Researcher: The target is the BetR N-terminal domain-containing transcription regulator from Nocardioidaceae: MLVGMNTFHAAAEAVAGEVRAEMARQRKTQAELATILGTTTATAGRRLDGSVPFDVVELCMVAGWLGTSPDRFTATLPTVAAS

The starting nanobody, numbered sequentially, is: QVQLVESGGGLVQPGGSLRLSCAASGFTISDYNMSWVRQAPGEGFEWVSSILKKGTIYDGDSAKGRFTTSRDDAKNTLYLQMSNLQPEDTGVYYCATLRSDDDPSGGSSWGQGTQVTVSS

The two are predicted to dock like this:
């Protein structure tokens, strides 16, 4: 998943959108997200609006909390082989 | 310098147990939210469990009823006690810090991982 900086911000917003959509389907709140991440609702809000990207650990936790995998939230992003 | 070093992995038979350790240096682990994540061959990362700095533990579905996360502050070490292991638990297990609340440019620190293989 290697992209330029401008496309990195677009990717962060896309991931945040997928997380918000899944939270809405399950009726999960920003406050509950803040609780599972051990952070403030303001910090959770910055993740959810895409202004600060989820990091890998955060995304894994969110995915597990929502009963899915991180891949669910990155499905719309370009795939880049890593090795 | 911040370092996390996982250990305690190995080959076990189905139904077996392992205790993983994550030794931290360069920081005090009780000052951070900490997580275990794992990666099976050919798959993405899966969250296993977290322990928040105040001591609250959250378990992922794969850990509930089988794995126990704990922290020994005197040894600056995080533990994952795994029981009733199954082939689906095979993978590399990592410990990691969660990002600081007030540093949007900060990231997680990760260990090198320790291999767990469950096979007869």
């Amino acid at each position: 998943m290697l992209v330029g900086m401008n496309t990195f911000h677009a990717a962060a917003e896309a991931v945040a959108g997928e997380v918000r959509a899944e939270m809405a389907r399950q009726r999960k709140t920003q406050a509950e997200l803040a609780t599972i991440l051990g952070t403030t609702t303001a910090t959770a809000g910055r993740r959810l609006d895409g202004s600060v990207p989820f990091d890998v650990v955060e995304l894994c936790m969110v995915a597990g909390w929502l009963g899915t995998s991180p891949d669910r939230f990155t499905a719309t992003l370009p795939t880049v082989a890593a090795s | 310098q911040v370092q996390l070093v996982e250990s305690g992995g190995g080959l076990v038979q189905p139904g077996g147990s392992l205790r993983l350790s994550c030794a931290a240096s360069g920081f005090t682990i009780s000052d951070y939210n900490m997580s275990w994540v794992r990666q099976a061959p050919g798959e993405g990362f899966e969250w296993v469990s977290s322990i928040l700095k105040k001591g609250t533990i959250y378990d992922g579905d794969s850990a509930k009823g089988r794995f126990t996360t704990s922290r020994d502050d005197a040894k600056n070490t995080l533990y994952l006690q795994m029981s009733n292991l199954q082939p689906e638990d095979t993978g590399v297990y990592y410990c990691a810090t969660l990002r600081s609340d007030d540093d949007p440019s900060g990231g997680s620190s990760w260990g090198q991982g320790t291999q767990v293989t469950v096979s007869s």

All structures and effects come from computed predictions, not measurements.

The first mutant has methionine in place of Asn33, phenylalanine for Tyr58 and glutamate for Leu98. Asn33 hydrogen-bonds to the target's backbone at Leu37 and Gly38, Tyr58 touches its Ile36, and Leu98 its Val57, Glu58 and Met61. How does it compare?

Modeller: It probably falls far below the start, which remains the working design. No reliable pose emerges. Glutamate may suit that largely greasy, partly acidic patch poorly.

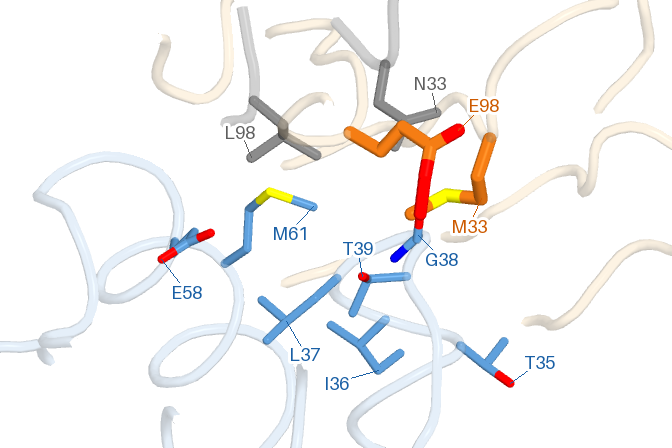
Glu98 and Met33 near target Leu37, Glu58 and Met61, with old side chains gray, new ones orange and target residues blue. In every panel, a dashed line is a polar contact in that particular model; the text counts only contacts that most of the models share.

Researcher: Is binding better with tyrosine in place of Asn33, proline for Tyr58 and methionine for Ser108, which hydrogen-bonds to target Asp55?

Modeller: No, it is predicted to be far worse, with an uncertain pose. Proline might distort CDR2, and methionine cannot make serine's side-chain bond.

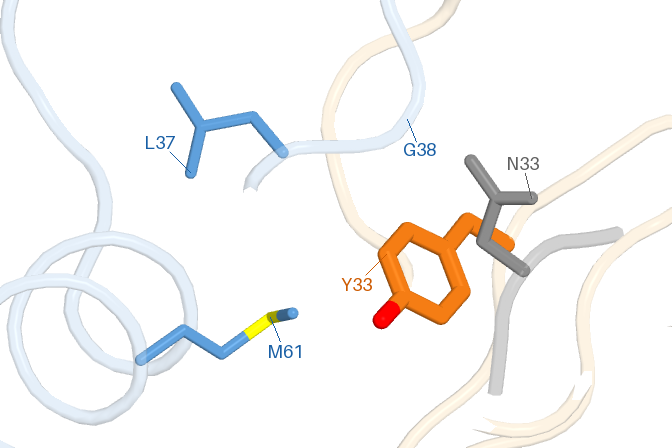
Tyr33 near target Leu37, Gly38 and Met61.

Researcher: Take tyrosine in place of Ser35, and glycine for both Pro104 and Ser108. Ser35 grazes target Val57, and Pro104 target Val52. Gain, loss or neutral?

Modeller: A large predicted loss, with no dependable placement. Tyrosine may crowd the interface, while the glycines could loosen CDR3.

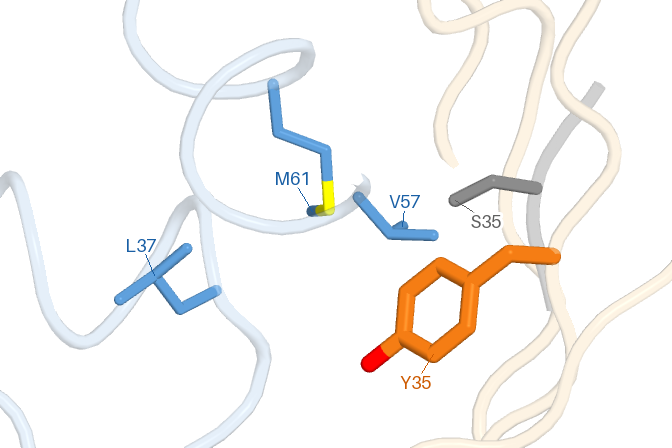
Tyr35 near target Leu37, Val57 and Met61.

Researcher: Up, down or flat with aspartate in place of Asn33, leucine for Tyr58 and tyrosine for Leu52, which rests against target Gly38?

Modeller: Flat, by prediction, so nothing is kept. Tyr52 hydrogen-bonds to the target's Ile36 backbone, but Asp33 and Leu58 make only faint contact, perhaps cancelling the benefit.

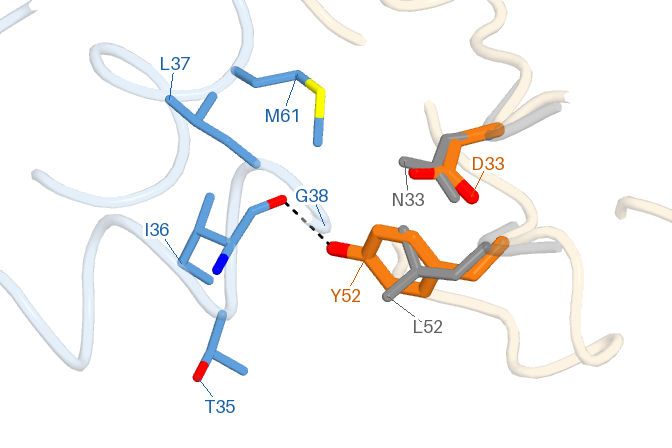
Tyr52 and Asp33 near target Ile36, Leu37 and Gly38.

Researcher: What comes of proline in place of Ser35, asparagine for Tyr58 and glycine for Arg99, which forms salt bridges with target Asp55 and Glu58?

Modeller: No meaningful shift is expected, and the start stays. Pro35 meets target Val57 and Met61, and Asn58 still touches Ile36. The salt bridges vanish, so they may be dispensable or offset here.

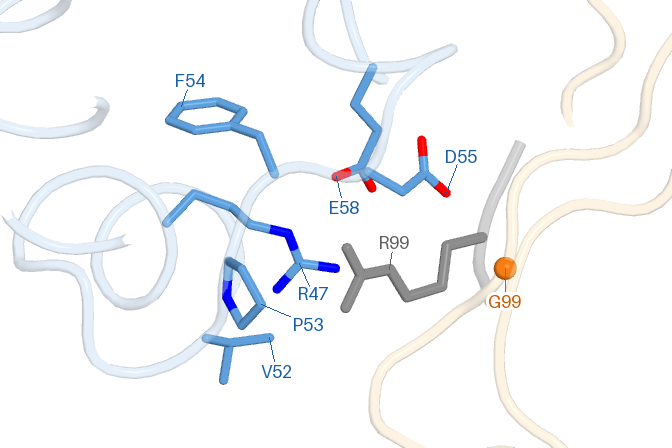
Gly99 near target Arg47, Asp55 and Glu58.

Researcher: Would histidine in place of Ser35, glutamine for Arg99 and phenylalanine for Ser108 bind weaker or stronger?

Modeller: Much weaker, most likely, and the pose is unresolved. Since Arg99 could be removed before, I suspect the bulk at 35 or 108.

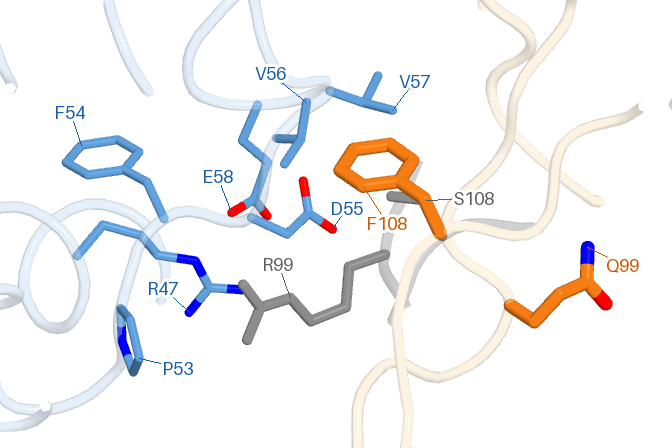
Gln99 and Phe108, laid onto the earlier pose, near target Asp55, Val57 and Glu58.

Researcher: Evaluate isoleucine in place of Asn33, valine for Leu52 and asparagine for Asp101, which hydrogen-bonds to target Thr39.

Modeller: It probably underperforms the working design badly. With no trustworthy pose, contacts cannot say which edit matters.

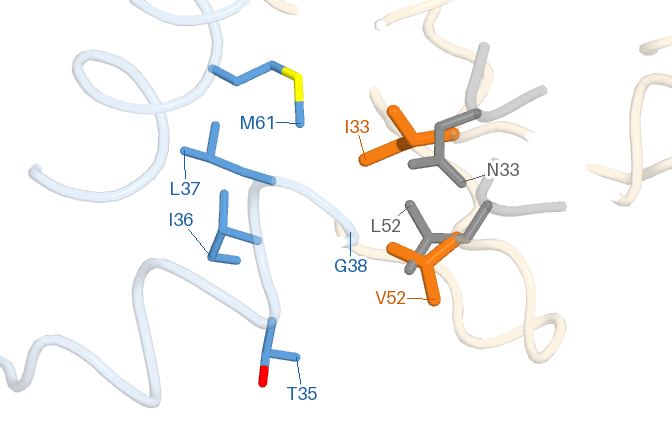
Ile33 and Val52 near target Ile36, Leu37 and Gly38.

Researcher: Does binding improve with tryptophan in place of Tyr58, aspartate for Ser108 and leucine for Thr97, which brushes target Val57?

Modeller: No, the prediction is worse. Trp58 gains a bond to the target's Thr35 backbone, but Leu97 holds no contact, and Asp108 sits against target Asp55, where like charges probably repel.

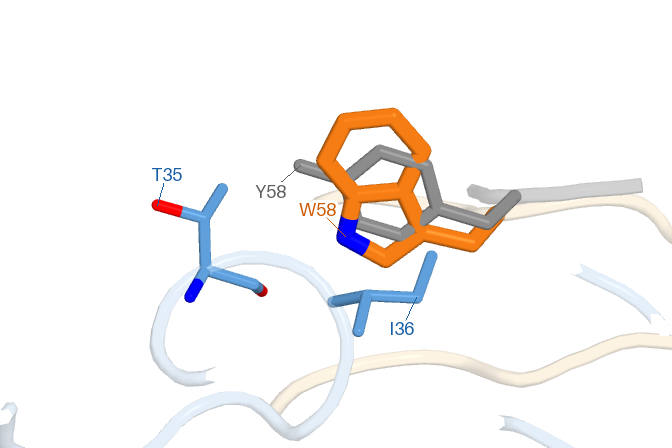
Trp58 near target Thr35 and Ile36.

Researcher: How would you label lysine in place of Ser35, methionine for Leu52 and glycine for Asp101?

Modeller: A heavy predicted loss, without a credible pose. Lysine may fit poorly beside hydrophobic target Val57, and glycine gives up the side chain that reaches target Thr39.

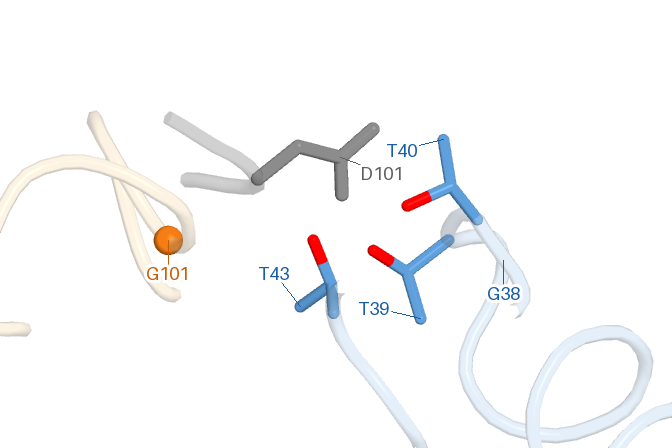
Gly101, laid onto the earlier pose, near target Gly38, Thr39 and Thr43.

Researcher: Which way does binding move with tyrosine in place of Leu52, aspartate for Pro104 and alanine for Gly106, which has no regular contact?

Modeller: Up, in the prediction, and this becomes the working design. Tyr52 bonds to the target's Ile36 backbone, Asp104 forms salt bridges with its Arg46 and Arg47, and Ala106 stays clear. Tyr52 appeared in a neutral mutant earlier, so the charge pairing plausibly contributes.

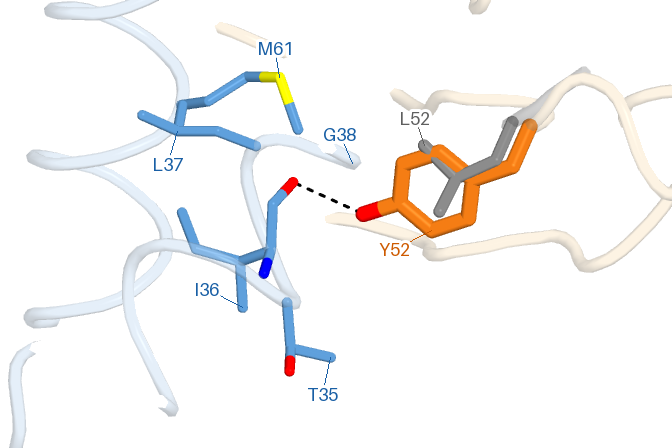
Tyr52 near target Ile36, Gly38 and Met61.

Researcher: What is the outcome of arginine in place of Ser100, histidine for Ser105 and serine for Gly107? None of these CDR3 residues holds a target contact.

Modeller: A predicted reduction, so it is dropped. The new residues stay unengaged, while binder Leu98 and Arg99 lose their packing against target Glu58, perhaps because the loop shifts.

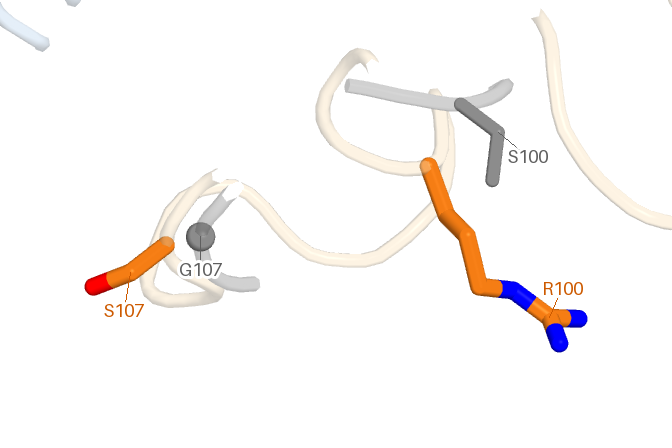
Ser107 and Arg100, with no target residue close enough to draw.

Researcher: Weaker or stronger with just lysine in place of Ser50, which now only grazes target Met61?

Modeller: Far weaker, most likely, with no convincing pose. A long, charged side chain probably cannot fit against that hydrophobic surface.

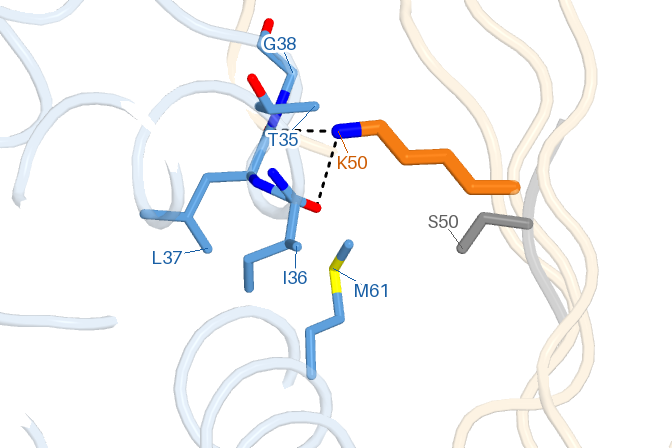
Lys50 near target Ile36, Leu37 and Met61.

Researcher: Assess isoleucine in place of Asn33, now bonded to the target's Gly38 backbone, with arginine for Ser100 and serine for Gly107.

Modeller: It probably outperforms the working design, and replaces it. Arg100 hydrogen-bonds to the target's Leu37 and Gly38 backbone and pairs with its Glu58, despite nearby Arg47. Ile33 and Ser107 touch only lightly. Arg100 was idle alongside Asn33 and His105, so Ile33 may free this site for it, or His105 may have interfered.

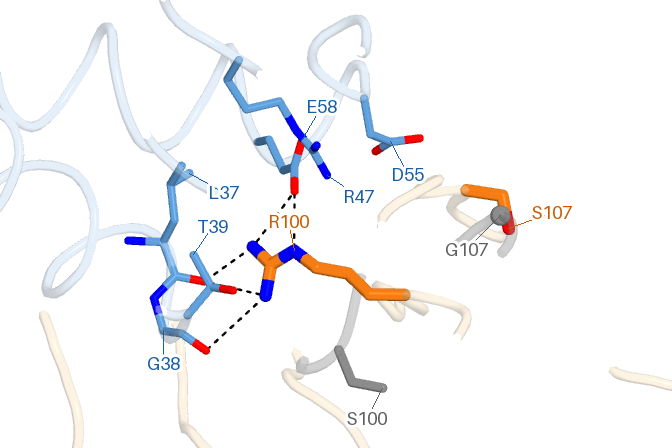
Arg100 and Ser107 near target Leu37, Gly38, Asp55 and Glu58.

Researcher: Is it better with tryptophan in place of Ser50, isoleucine for Ala96 and tyrosine for Asp104? Ala96 skims target Val57, and Asp104 bonds to target Thr43, Arg46 and Arg47.

Modeller: No, far worse by prediction. Trp50 meets target Ile36 and Met61, and Ile96 meets Val57, but Tyr104 loses aspartate's polar bonds. That loss, or crowding at 50, may outweigh the added packing, even though binder Asp103 now pairs with target Arg46.

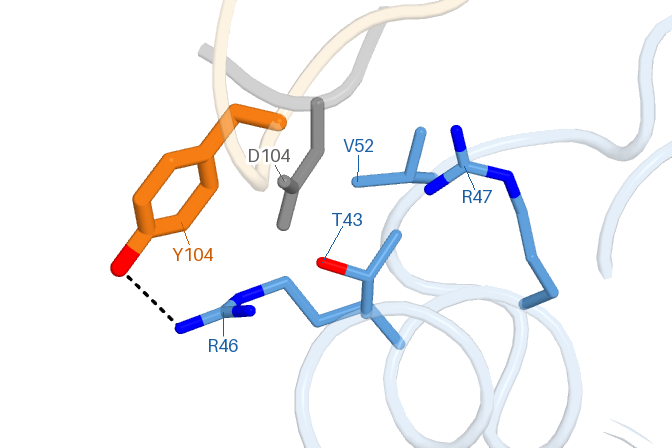
Tyr104 near target Thr43, Arg46, Arg47 and Val52.

Researcher: Gain, loss or neutral for proline alone in place of Ser35, which lightly touches target Val57 and Met61?

Modeller: A predicted loss. Pro35 presses on target Val57, which doesn't explain the drop. Proline may strain the strand, a cost possibly masked in the earlier combination.

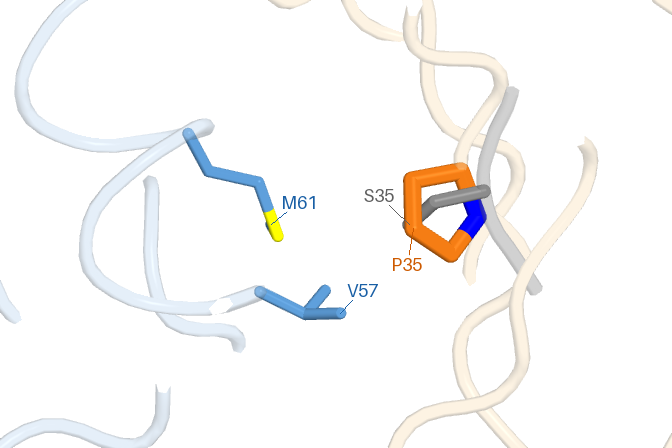
Pro35 near target Val57 and Met61.

Researcher: Up, down or flat for glutamine alone in place of Tyr58, now lying against target Thr35 and Ile36?

Modeller: Up, as modelled, so it joins the working design. Gln58 keeps only the contact with target Ile36. The contacts don't explain the gain, but a ring seems unnecessary here.

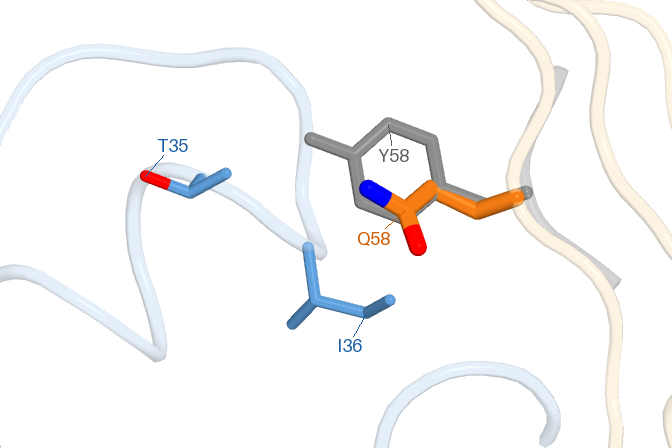
Gln58 near target Thr35 and Ile36.

Researcher: What follows from glycine in place of Ala106, which now touches target Asp55?

Modeller: No meaningful predicted shift, and alanine stays. That contact fades and Arg100 loses its bond to target Gly38, suggesting neither is essential.

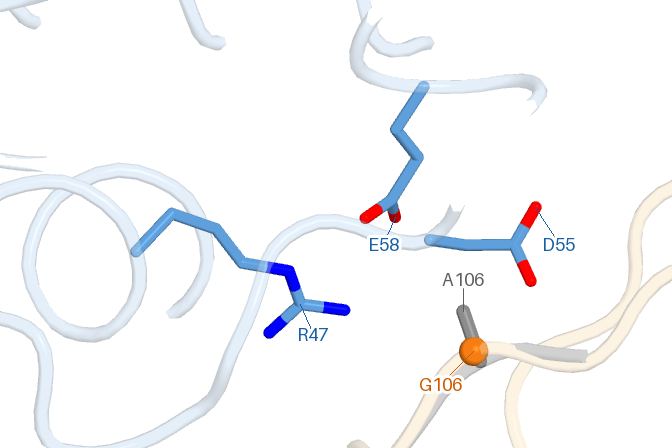
Gly106 near target Arg47, Asp55 and Glu58.

Researcher: Weaker or stronger with asparagine in place of both Ile33 and Arg100, and phenylalanine for Tyr52? Ile33 makes slight contact, while the other two bond to the target's backbone.

Modeller: Much weaker, most likely. Asn33 regains its bond to target Gly38, but Phe52 packs without bonding to Ile36, and Asn100 is out of reach. Losing the hydroxyl and arginine's network together probably explains it.

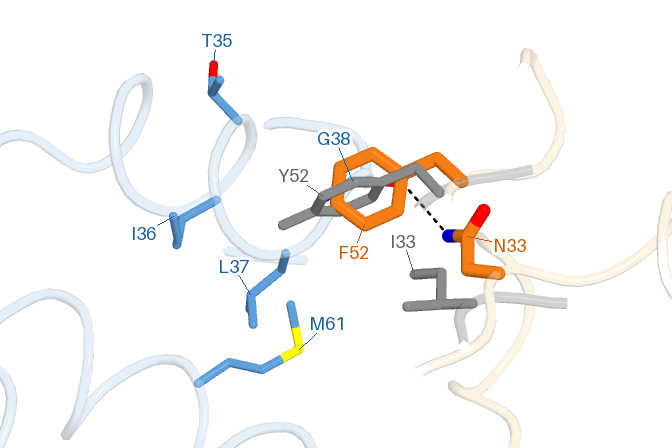
Phe52 and Asn33 near target Ile36, Leu37, Gly38 and Met61.

Researcher: Which design is best overall?

Modeller: The working design, carrying Ile33, Tyr52, Gln58, Arg100, Asp104, Ala106 and Ser107. It is predicted to bind far better than the start, with a confident interface: QVQLVESGGGLVQPGGSLRLSCAASGFTISDYIMSWVRQAPGEGFEWVSSIYKKGTIQDGDSAKGRFTTSRDDAKNTLYLQMSNLQPEDTGVYYCATLRRDDDDSASSSWGQGTQVTVSS

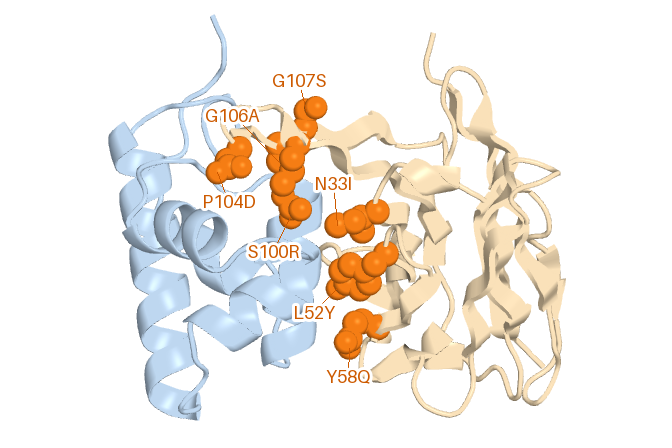
The final complex, target pale blue and binder pale orange, with changed side chains as orange spheres.

Researcher: What does this target want from a binder?

Modeller: The predictions favor hydrophobic cover for its Val56, Val57, Cys60 and Met61, supplied by binder Val37, Phe45, Trp47, Leu98 and Trp110. Beside that, they favor hydrogen-bond donors for the target's backbone from Ile36 to Gly38: tyrosine at 52 and arginine at 100, the latter seen engaged with isoleucine at 33. An acid at 104 suits target Arg46 and Thr43, serine at 108 suits Asp55, and glutamine beats tyrosine at 58.

They disfavor large side chains at binder positions 35 and 50, proline at 35, and acids at 98 or 108. Only lysine at 50 and proline at 35 are isolated among these, so the other warnings are less certain.